# Reading a minibinder's interface with a Williamsia Usp protein

The target is a Usp family protein from Williamsia, or one domain of it: MADKMLSPFQRGHFVAYTTTRQDGPIVLGCNGSEASIRAITAASRLTGGPADIILVCAIRAPSPPPRPTRLHDALKAEAYLLTDRATVDEVLRRSTEAALVAGLRPLAALYLHGDPVRVLLSTAERYQSPTIIAGMNGQSPSRLNRRLARRLPSDVALIATDGTTHLRSRSASTTHKHNQTKAWRAVHRPANA

The starting minibinder has 63 residues: MKTIKLSGGNLYLWIRIYDKKGNLLYTELLFVTEKEAKEVREEYLKYRDEYIIEFKLQPNPRA

Modelled complex:
Amino acid sequence: MADKMLSPFQRGHFVAYTTTRQDGPIVLGCNGSEASIRAITAASRLTGGPADIILVCAIRAPSPPPRPTRLHDALKAEAYLLTDRATVDEVLRRSTEAALVAGLRPLAALYLHGDPVRVLLSTAERYQSPTIIAGMNGQSPSRLNRRLARRLPSDVALIATDGTTHLRSRSASTTHKHNQTKAWRAVHRPANA
Amino acid sequence: MKTIKLSGGNLYLWIRIYDKKGNLLYTELLFVTEKEAKEVREEYLKYRDEYIIEFKLQPNPRA
């Protein structure tokens, strides 16, 4: 069953990148909110310097009208696309600027439609990222953080942060842990800081 | 498929990819050198039969 509306990212029709660092870049989830900006600033402290990063925004855009049958409906569909584009551009611009101010090295900022969990995990896989950093509100993991942790590959770390509290997800190490609750542990500062 | 090395240059390269009906599918913003920007554009243009691809190159606005 073919889906003709797949993005280039989902079809594998995008350009692949490598970086100058031995390890892959850190993936940062963002949405332009103050909480996500605080997470970007925290990432600088957690990495202890100018880490290479990929900023990833997964925003569900409203659906355009299905077939426009009149000029008015066609103009409305065009206005919808411009609004969606402007929102995307501002989120990526704000996030990139915050990363630069924090002393990080943003290599790319990506906007993708879809489930944030799927988008973040597939981006980390694509770039062979060792770490995903995602925001949280308050001092406990959000539903997004918990969903990510459940599906997290064993070679990828997940850090949830509200800007001041940083929690790393821990994976189960036994073969029978269908019911194991994921534990979260406070993250220490890098040794080189 | 060619893999392009990114060094974190001083240019912003915007890449917007639309389907042939004009729906925005993917947006990418890269920090690149002029050489890297050219390489990226050349690679994305290989898909021009399937997508409408828009490029915009601008200086890094750091002040």
């Amino acid at each position: 069953m073919a889906d003709k509306m797949l993005s280039p990212f989902q079809r594998g029709h995008f350009v692949a990148y490598t970086t100058t660092r031995q390890d892959g870049p850190i993936v940062l989830g963002c949405n332009g909110s103050e909480a996500s900006i605080r997470a970007i600033t925290a990432a600088s402290r957690l990495t202890g310097g100018p880490a290479d990063i990929i900023l990833v925004c997964a925003i569900r855009a409203p659906s355009p009208p299905p077939r426009p049958t009149r000029l008015h409906d066609a103009l409305k569909a065009e206005a919808y696309l411009l609004t969606d584009r402007a929102t995307v551009d501002e989120v990526l611009r704000r996030s990139t600027e915050a990363a630069l101010v924090a002393g990080l090295r943003p290599l790319a900022a990506l906007y993708l439609h879809g489930d944030p969990v799927r988008v973040l995990l597939s981006t980390a896989e694509r770039y062979q990222s060792p770490t995903i950093i995602a925001g949280m509100n308050g001092q406990s993991p959000s539903r997004l953080n918990r969903r990510l942790a459940r599906r997290l590959p064993s070679d990828v770390a997940l850090i949830a942060t509200d800007g001041t509290t940083h929690l790393r997800s821990r994976s189960a190490s036994t073969t029978h842990k269908h019911n194991q609750t994921k534990a979260w542990r406070a993250v220490h500062r890098p040794a080189n800081a | 498929m060619k893999t392009i090395k990114l060094s974190g240059g001083n240019l912003y390269l915007w890449i917007r990819i639309y389907d042939k009906k004009g729906n925005l599918l993917y947006t990418e913003l890269l920090f690149v050198t002029e050489k890297e920007a050219k390489e990226v554009r050349e690679e994305y243009l290989k898909y021009r039969d399937e997508y409408i691809i828009e490029f915009k190159l601008q200086p890094n606005p750091r002040a």

The site centres on two target strands, Ala16 to Thr18 and Ala108 to His113, which pair through backbone hydrogen bonds with the binder's first and third strands. Beside them, a target helix presents Arg85, Asp89 and Leu92, and a stretch near the target's N-terminus offers Phe14 and Val15.

All structures and changes in binding described here are computed, and none has been measured. Each trial makes one or two swaps in the parent, meaning the best design so far. Swaps are always in the binder.

## Around the target's N-terminal stretch

What would you expect lysine in place of Arg16, with histidine in place of Tyr44, to do to binding? Probably nothing: the prediction is about level, and the parent stays. On the binder's second strand, lysine keeps the salt bridge to target Asp89 while giving up arginine's contact with the like-charged target Arg85. In the binder's helix, histidine rests against target Phe14 and Val15 as tyrosine does. Both replacements seem close enough in chemistry to do the same work.

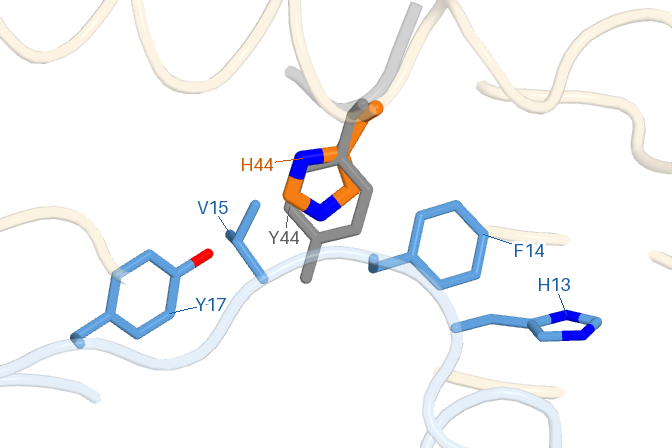
Histidine (orange) in place of binder Tyr44 (gray), with target His13, Phe14, Val15 and Tyr17 in blue. These views use one predicted model apiece and draw its polar contacts as dashes; the discussion ignores those that don't recur across predictions.

Does lysine in place of Thr3, with valine in place of Ile17, weaken binding? No, predicted binding looks unaffected, and neither swap is kept. On the first strand, binder Lys3 still lies against target Ala16 and Thr18 but loses threonine's contact with target Tyr17. On the second, binder position 17 trades target Pro8 for Phe9, one nonpolar partner for another.

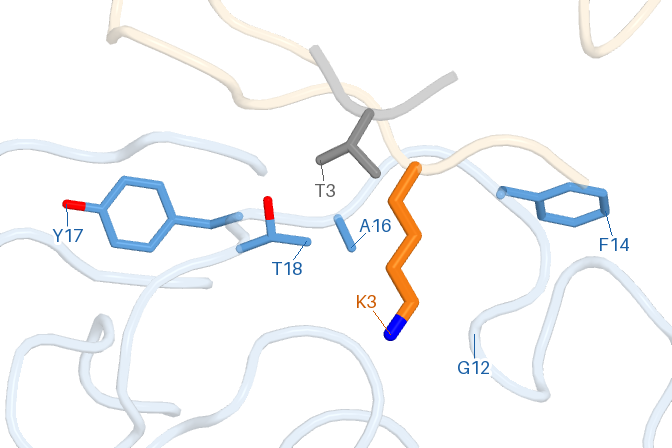
Lysine in place of binder Thr3, with target Ala16, Tyr17 and Thr18.

How would you describe the impact of threonine in place of Asp19? Negligible, according to the prediction, so the parent stands. Neither side chain at this binder loop position holds a lasting contact with the target. Some contacts shift along the binder's first strand, with no apparent net effect.

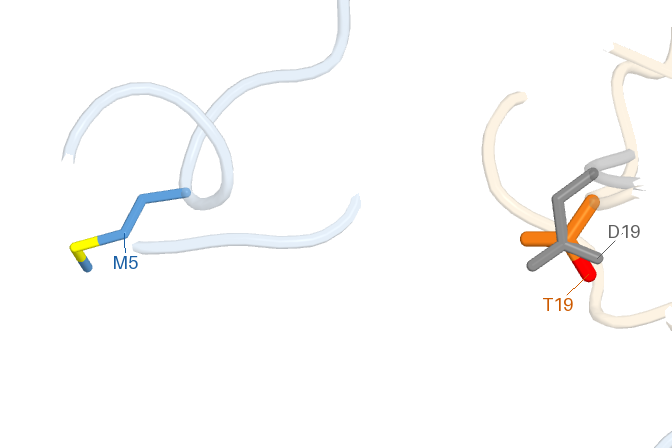
Threonine in place of binder Asp19, with target Met5.

Is a variant with tryptophan in place of Glu50 and isoleucine in place of Arg62 affinity-enhancing, affinity-reducing or neutral? Neutral, as modelled, and it is set aside. Binder helix position 50 exchanges a salt bridge to target Arg11 for packing against target His13. In the binder's C-terminal loop, position 62 leaves target Leu100 and only grazes target Glu97. Either the old contacts contribute little or the new ones offset their loss.

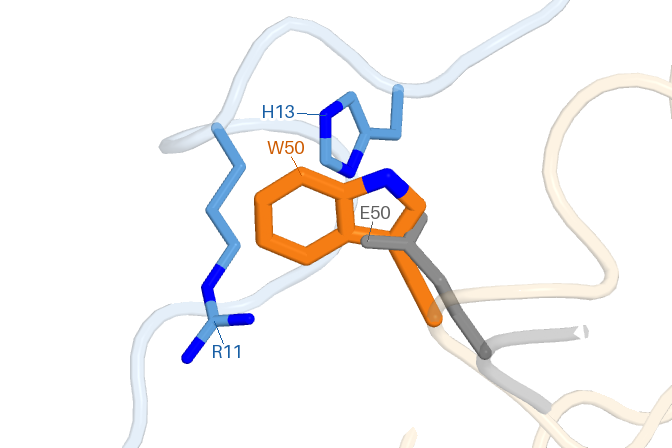
Tryptophan in place of binder Glu50, with target Arg11 and His13.

Say the binder has lysine in place of Ile4 and tyrosine in place of Leu25: gain, loss or no real change? A predicted loss, so the parent stays. Binder Ile4 nestles against target Val15 and Tyr17, and its backbone bonds to target Ala16 and Thr18. Lysine instead meets target Phe14 and bonds to the backbone of target Val15, while its first-strand neighbours lose contacts. On the third strand, binder position 25 goes from brushing target His113 to lying against target Ser7. A charge in a nonpolar spot may pull the first strand out of register, though the two swaps are not tested separately.

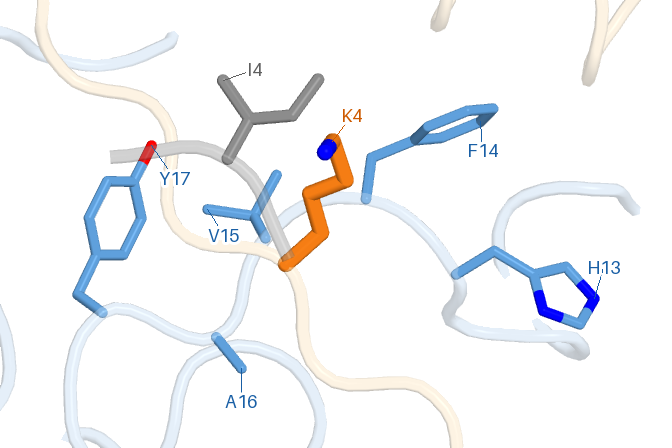
Lysine in place of binder Ile4, with target His13 through Tyr17.

## The binder's sheet and adjoining loops

Is glutamate in place of Tyr12 predicted to improve on the parent? Yes, by a large margin, and this variant becomes the parent. On the binder's second strand, tyrosine only skims target Thr96 and Leu100, whereas glutamate forms a salt bridge with Arg93 on the same target helix. The likely benefit is that a poorly engaged ring gives way to a charge that complements its surroundings.

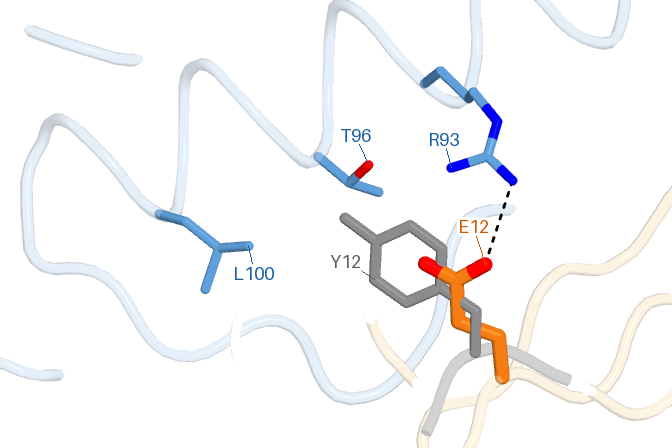
Glutamate in place of binder Tyr12, with target Arg93, Thr96 and Leu100.

What would you expect from isoleucine in place of Glu28 together with aspartate in place of Glu50? Weaker predicted binding, and the pair is dropped. In this parent, Glu28 on the binder's third strand touches target Leu110 and forms a salt bridge with target Arg126; isoleucine keeps only the packing. The shorter binder Asp50 no longer reaches target Arg11, and the bridge from binder Glu12 to target Arg93 also disappears. Since the earlier tryptophan variant tolerates losing the bridge at position 50, position 28 is the likelier cause.

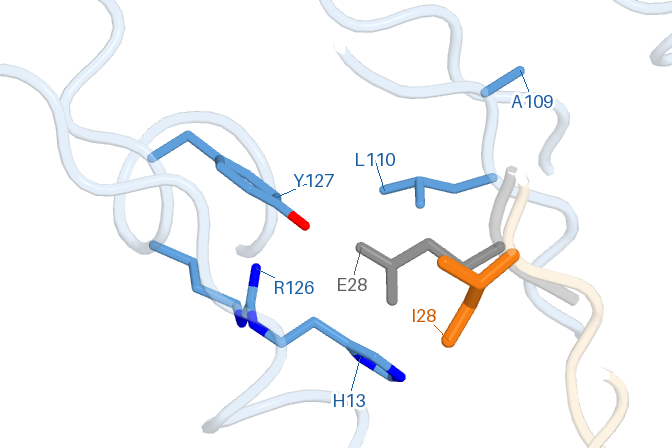
Isoleucine in place of binder Glu28, with target Leu110, Arg126 and Tyr127.

Does tyrosine in place of Lys2, with valine in place of Ile4, weaken binding? No, the computed result is much the same, and the parent remains. Binder Lys2 has no settled partner, and tyrosine makes only glancing contact with target Ala16. Binder Val4 keeps isoleucine's contact with target Val15 and, relative to this parent, adds target Tyr17 and backbone bonds to target Ala16 and Thr18. Unlike lysine, valine is nonpolar and beta-branched, which plausibly suits this strand.

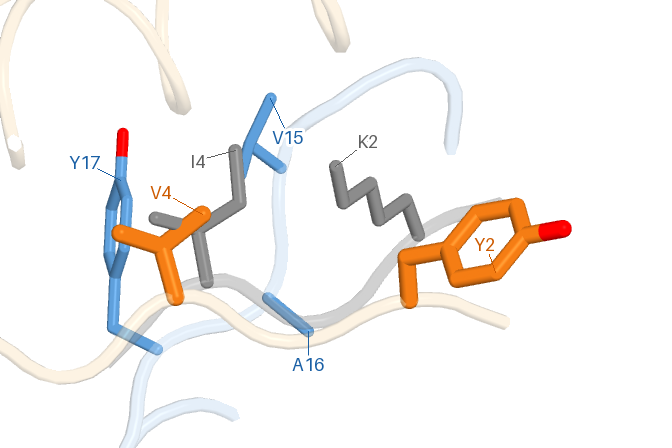
Valine in place of binder Ile4 and tyrosine in place of binder Lys2, with target Val15, Ala16 and Tyr17.

How would you describe the impact of tyrosine in place of Ser7? Negative, by prediction, and the swap is left behind. In the loop after the binder's first strand, Ser7 makes a backbone hydrogen bond with target Arg105. Tyrosine loses it and leans on target Thr20. Further away, binder Glu28 and Tyr44 lose their bonds to target Arg126, and binder Phe31 its packing with target Leu107. The bulky ring may shift how the whole binder sits.

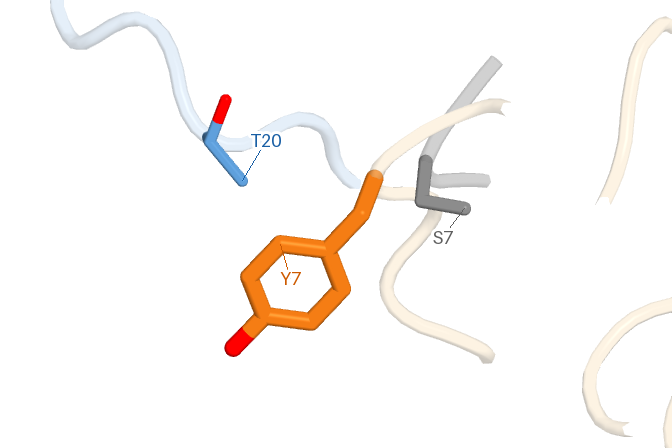
Tyrosine in place of binder Ser7, with target Thr20.

Would you class methionine in place of Arg16 as affinity-enhancing, affinity-reducing or neutral? Affinity-reducing, as computed, so arginine stays. Methionine cannot form the salt bridge to target Asp89 and has only faint contact with target Arg85, which now also has the like-charged binder Lys56 nearby. Taken with the tolerated lysine, this suggests that positive charge is what matters at binder position 16.

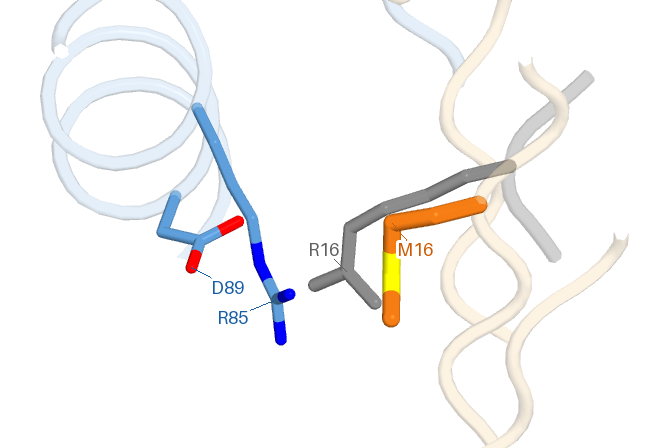
Methionine in place of binder Arg16, with target Arg85 and Asp89.

Say the binder carries tyrosine in place of Leu29: gain, loss or no real change? A loss in modelled binding, and the parent holds. Both residues bond from the binder's third strand to the backbone of target Ala109. Tyrosine adds packing with target Leu92, Thr96 and Ala109, plus a hydrogen bond to that threonine, while binder Trp14 loses touch with target Leu92. The added contacts do not explain the decline, although the larger ring may crowd the space between sheet and helix.

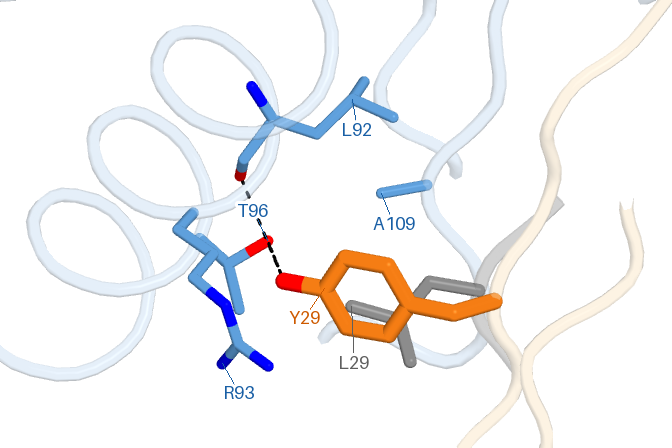
Tyrosine in place of binder Leu29, with target Leu92, Thr96 and Ala109.

## The binder's termini and helix

Is glutamine in place of Met1 predicted to be an improvement? No, it is roughly equal and is not carried forward. The binder's methionine lies along target His13, Phe14 and Val15, whereas glutamine scarcely reaches that valine. The hydrogen bond from binder Tyr44 to target Arg126 also goes, so neither it nor the terminal packing appears essential.

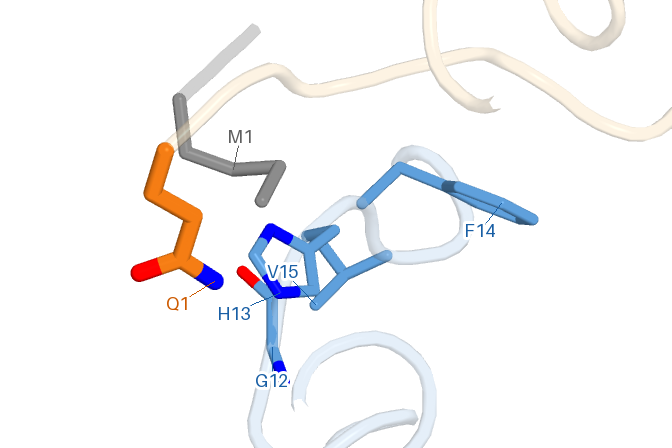
Glutamine in place of binder Met1, with target His13, Phe14 and Val15.

What would you expect valine in place of Tyr44, with tyrosine in place of Arg62, to do to binding? They are predicted to strengthen it, and both enter the parent. Binder Val44 gives up the hydrogen bond to target Arg126 but keeps target Phe14 and adds target Phe9. Where binder Arg62 rests only on target Leu100, tyrosine spreads across target Thr96, Glu97 and Leu100 and hydrogen bonds to target Arg93 and Glu97. A ring with a polar tip seems to suit this mixed surface better than the earlier isoleucine, but the gain belongs to the pair.

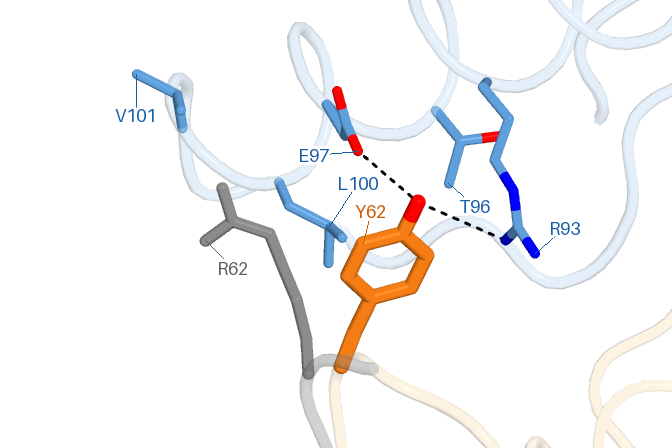
Tyrosine in place of binder Arg62, with target Arg93, Thr96, Glu97 and Leu100.

## The third strand and its surroundings

Does serine in place of Thr27, with arginine in place of Glu28, weaken binding? Yes, the predicted loss is large, and neither swap is kept. Serine preserves the backbone bond to target Tyr111 but, lacking threonine's methyl group, loses target Val88 and Leu92. Arginine keeps target Leu110 and Tyr127 and reaches target Phe14, yet forfeits the salt bridge to target Arg126. Lost packing and reversed charge may both contribute; the isoleucine variant also lacks this bridge and fares worse than its parent.

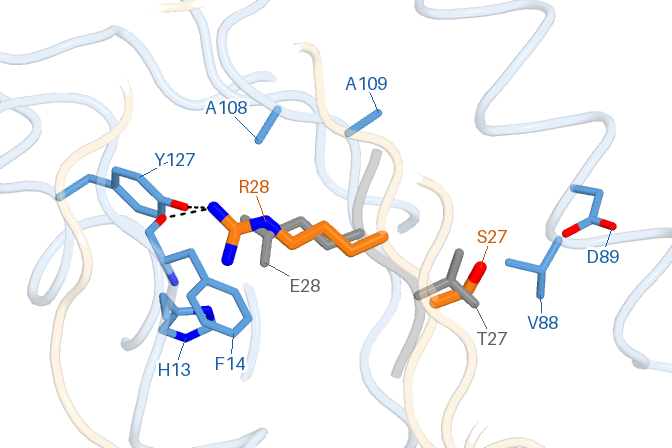
Arginine in place of binder Glu28 and serine in place of binder Thr27, with target Phe14, Val88 and Tyr127.

How would you describe the impact of methionine in place of Lys5 with alanine in place of Tyr26? Positive, by prediction, and this becomes the parent. On the first strand, binder Met5 keeps lysine's contact with target Thr20 and adds target Thr19. Binder Tyr26 sits against target Phe9, Phe14 and Leu112 and bonds to target Arg126, while alanine merely brushes target Tyr111 and Leu112. Those losses do not explain a gain. The smaller residue may let the binder settle, since binder Leu29 now presses against target Ala109 and binder Glu50 regains target Arg11, but neither swap is tested alone.

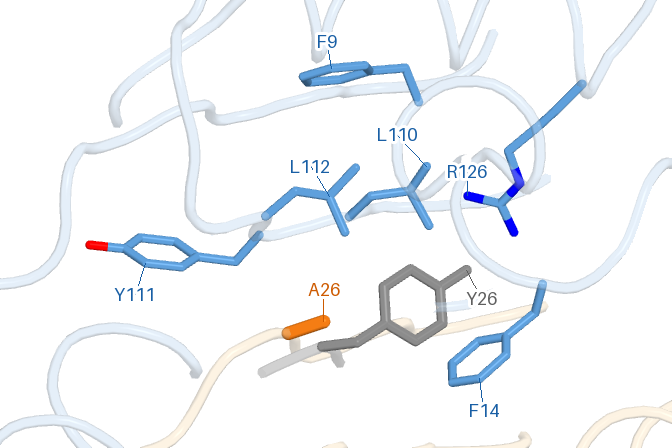
Alanine in place of binder Tyr26, with target Phe9, Phe14, Tyr111, Leu112 and Arg126.

Is phenylalanine in place of Leu24, with lysine in place of Glu43, affinity-enhancing, affinity-reducing or neutral? Neutral in the prediction, so the parent is unchanged. Binder loop position 24 moves from light contact with target Arg85 and Val88 to packing against target Tyr111 and His113. Binder helix position 43 shifts from target Val15 to Phe14. The new partners appear to be worth about as much as the old.

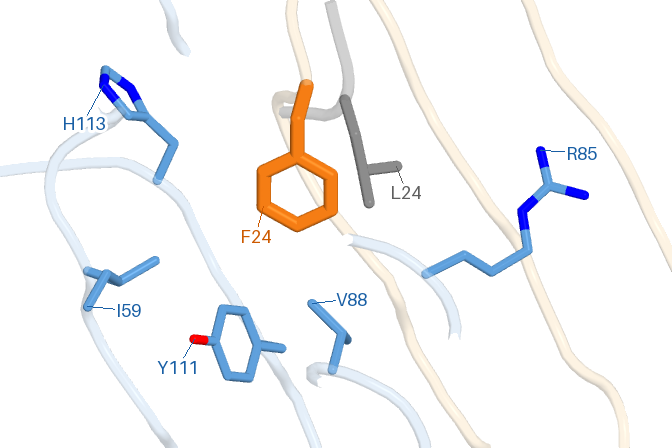
Phenylalanine in place of binder Leu24, with target Arg85, Val88, Tyr111 and His113.

## The whole interface

The best design overall carries Met5, Glu12, Ala26, Val44 and Tyr62. It is predicted to bind far better than the start, with a confidently modelled interface.

Its sequence is: MKTIMLSGGNLELWIRIYDKKGNLLATELLFVTEKEAKEVREEVLKYRDEYIIEFKLQPNPYA

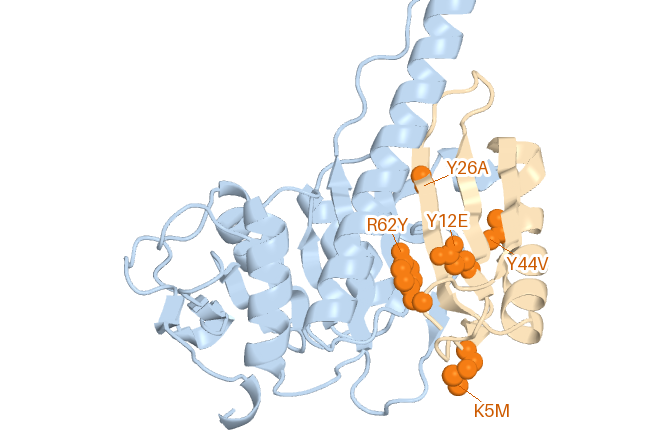
The final complex, with the target pale blue, the binder pale orange and the side chains that differ from the start as orange spheres.

The predictions favor a binder whose first and third strands pair with the target's backbone, supported by a branched nonpolar residue at binder position 4 and probably threonine at 27. They also favor complementary charges: glutamate at binder position 12 for target Arg93, arginine or lysine at 16 for target Asp89, and probably glutamate at 28 for target Arg126. On the evidence of paired swaps, they prefer binder Tyr62 against the target helix together with Val44, and binder Met5 together with Ala26.

They disfavor tyrosine at binder positions 7 and 29 and loss of the positive charge at 16. Less certainly, they argue against lysine at binder position 4 and against removing or reversing the charge at 28. Across these models, matching charge and fitting the available space appear to matter more than adding contacts.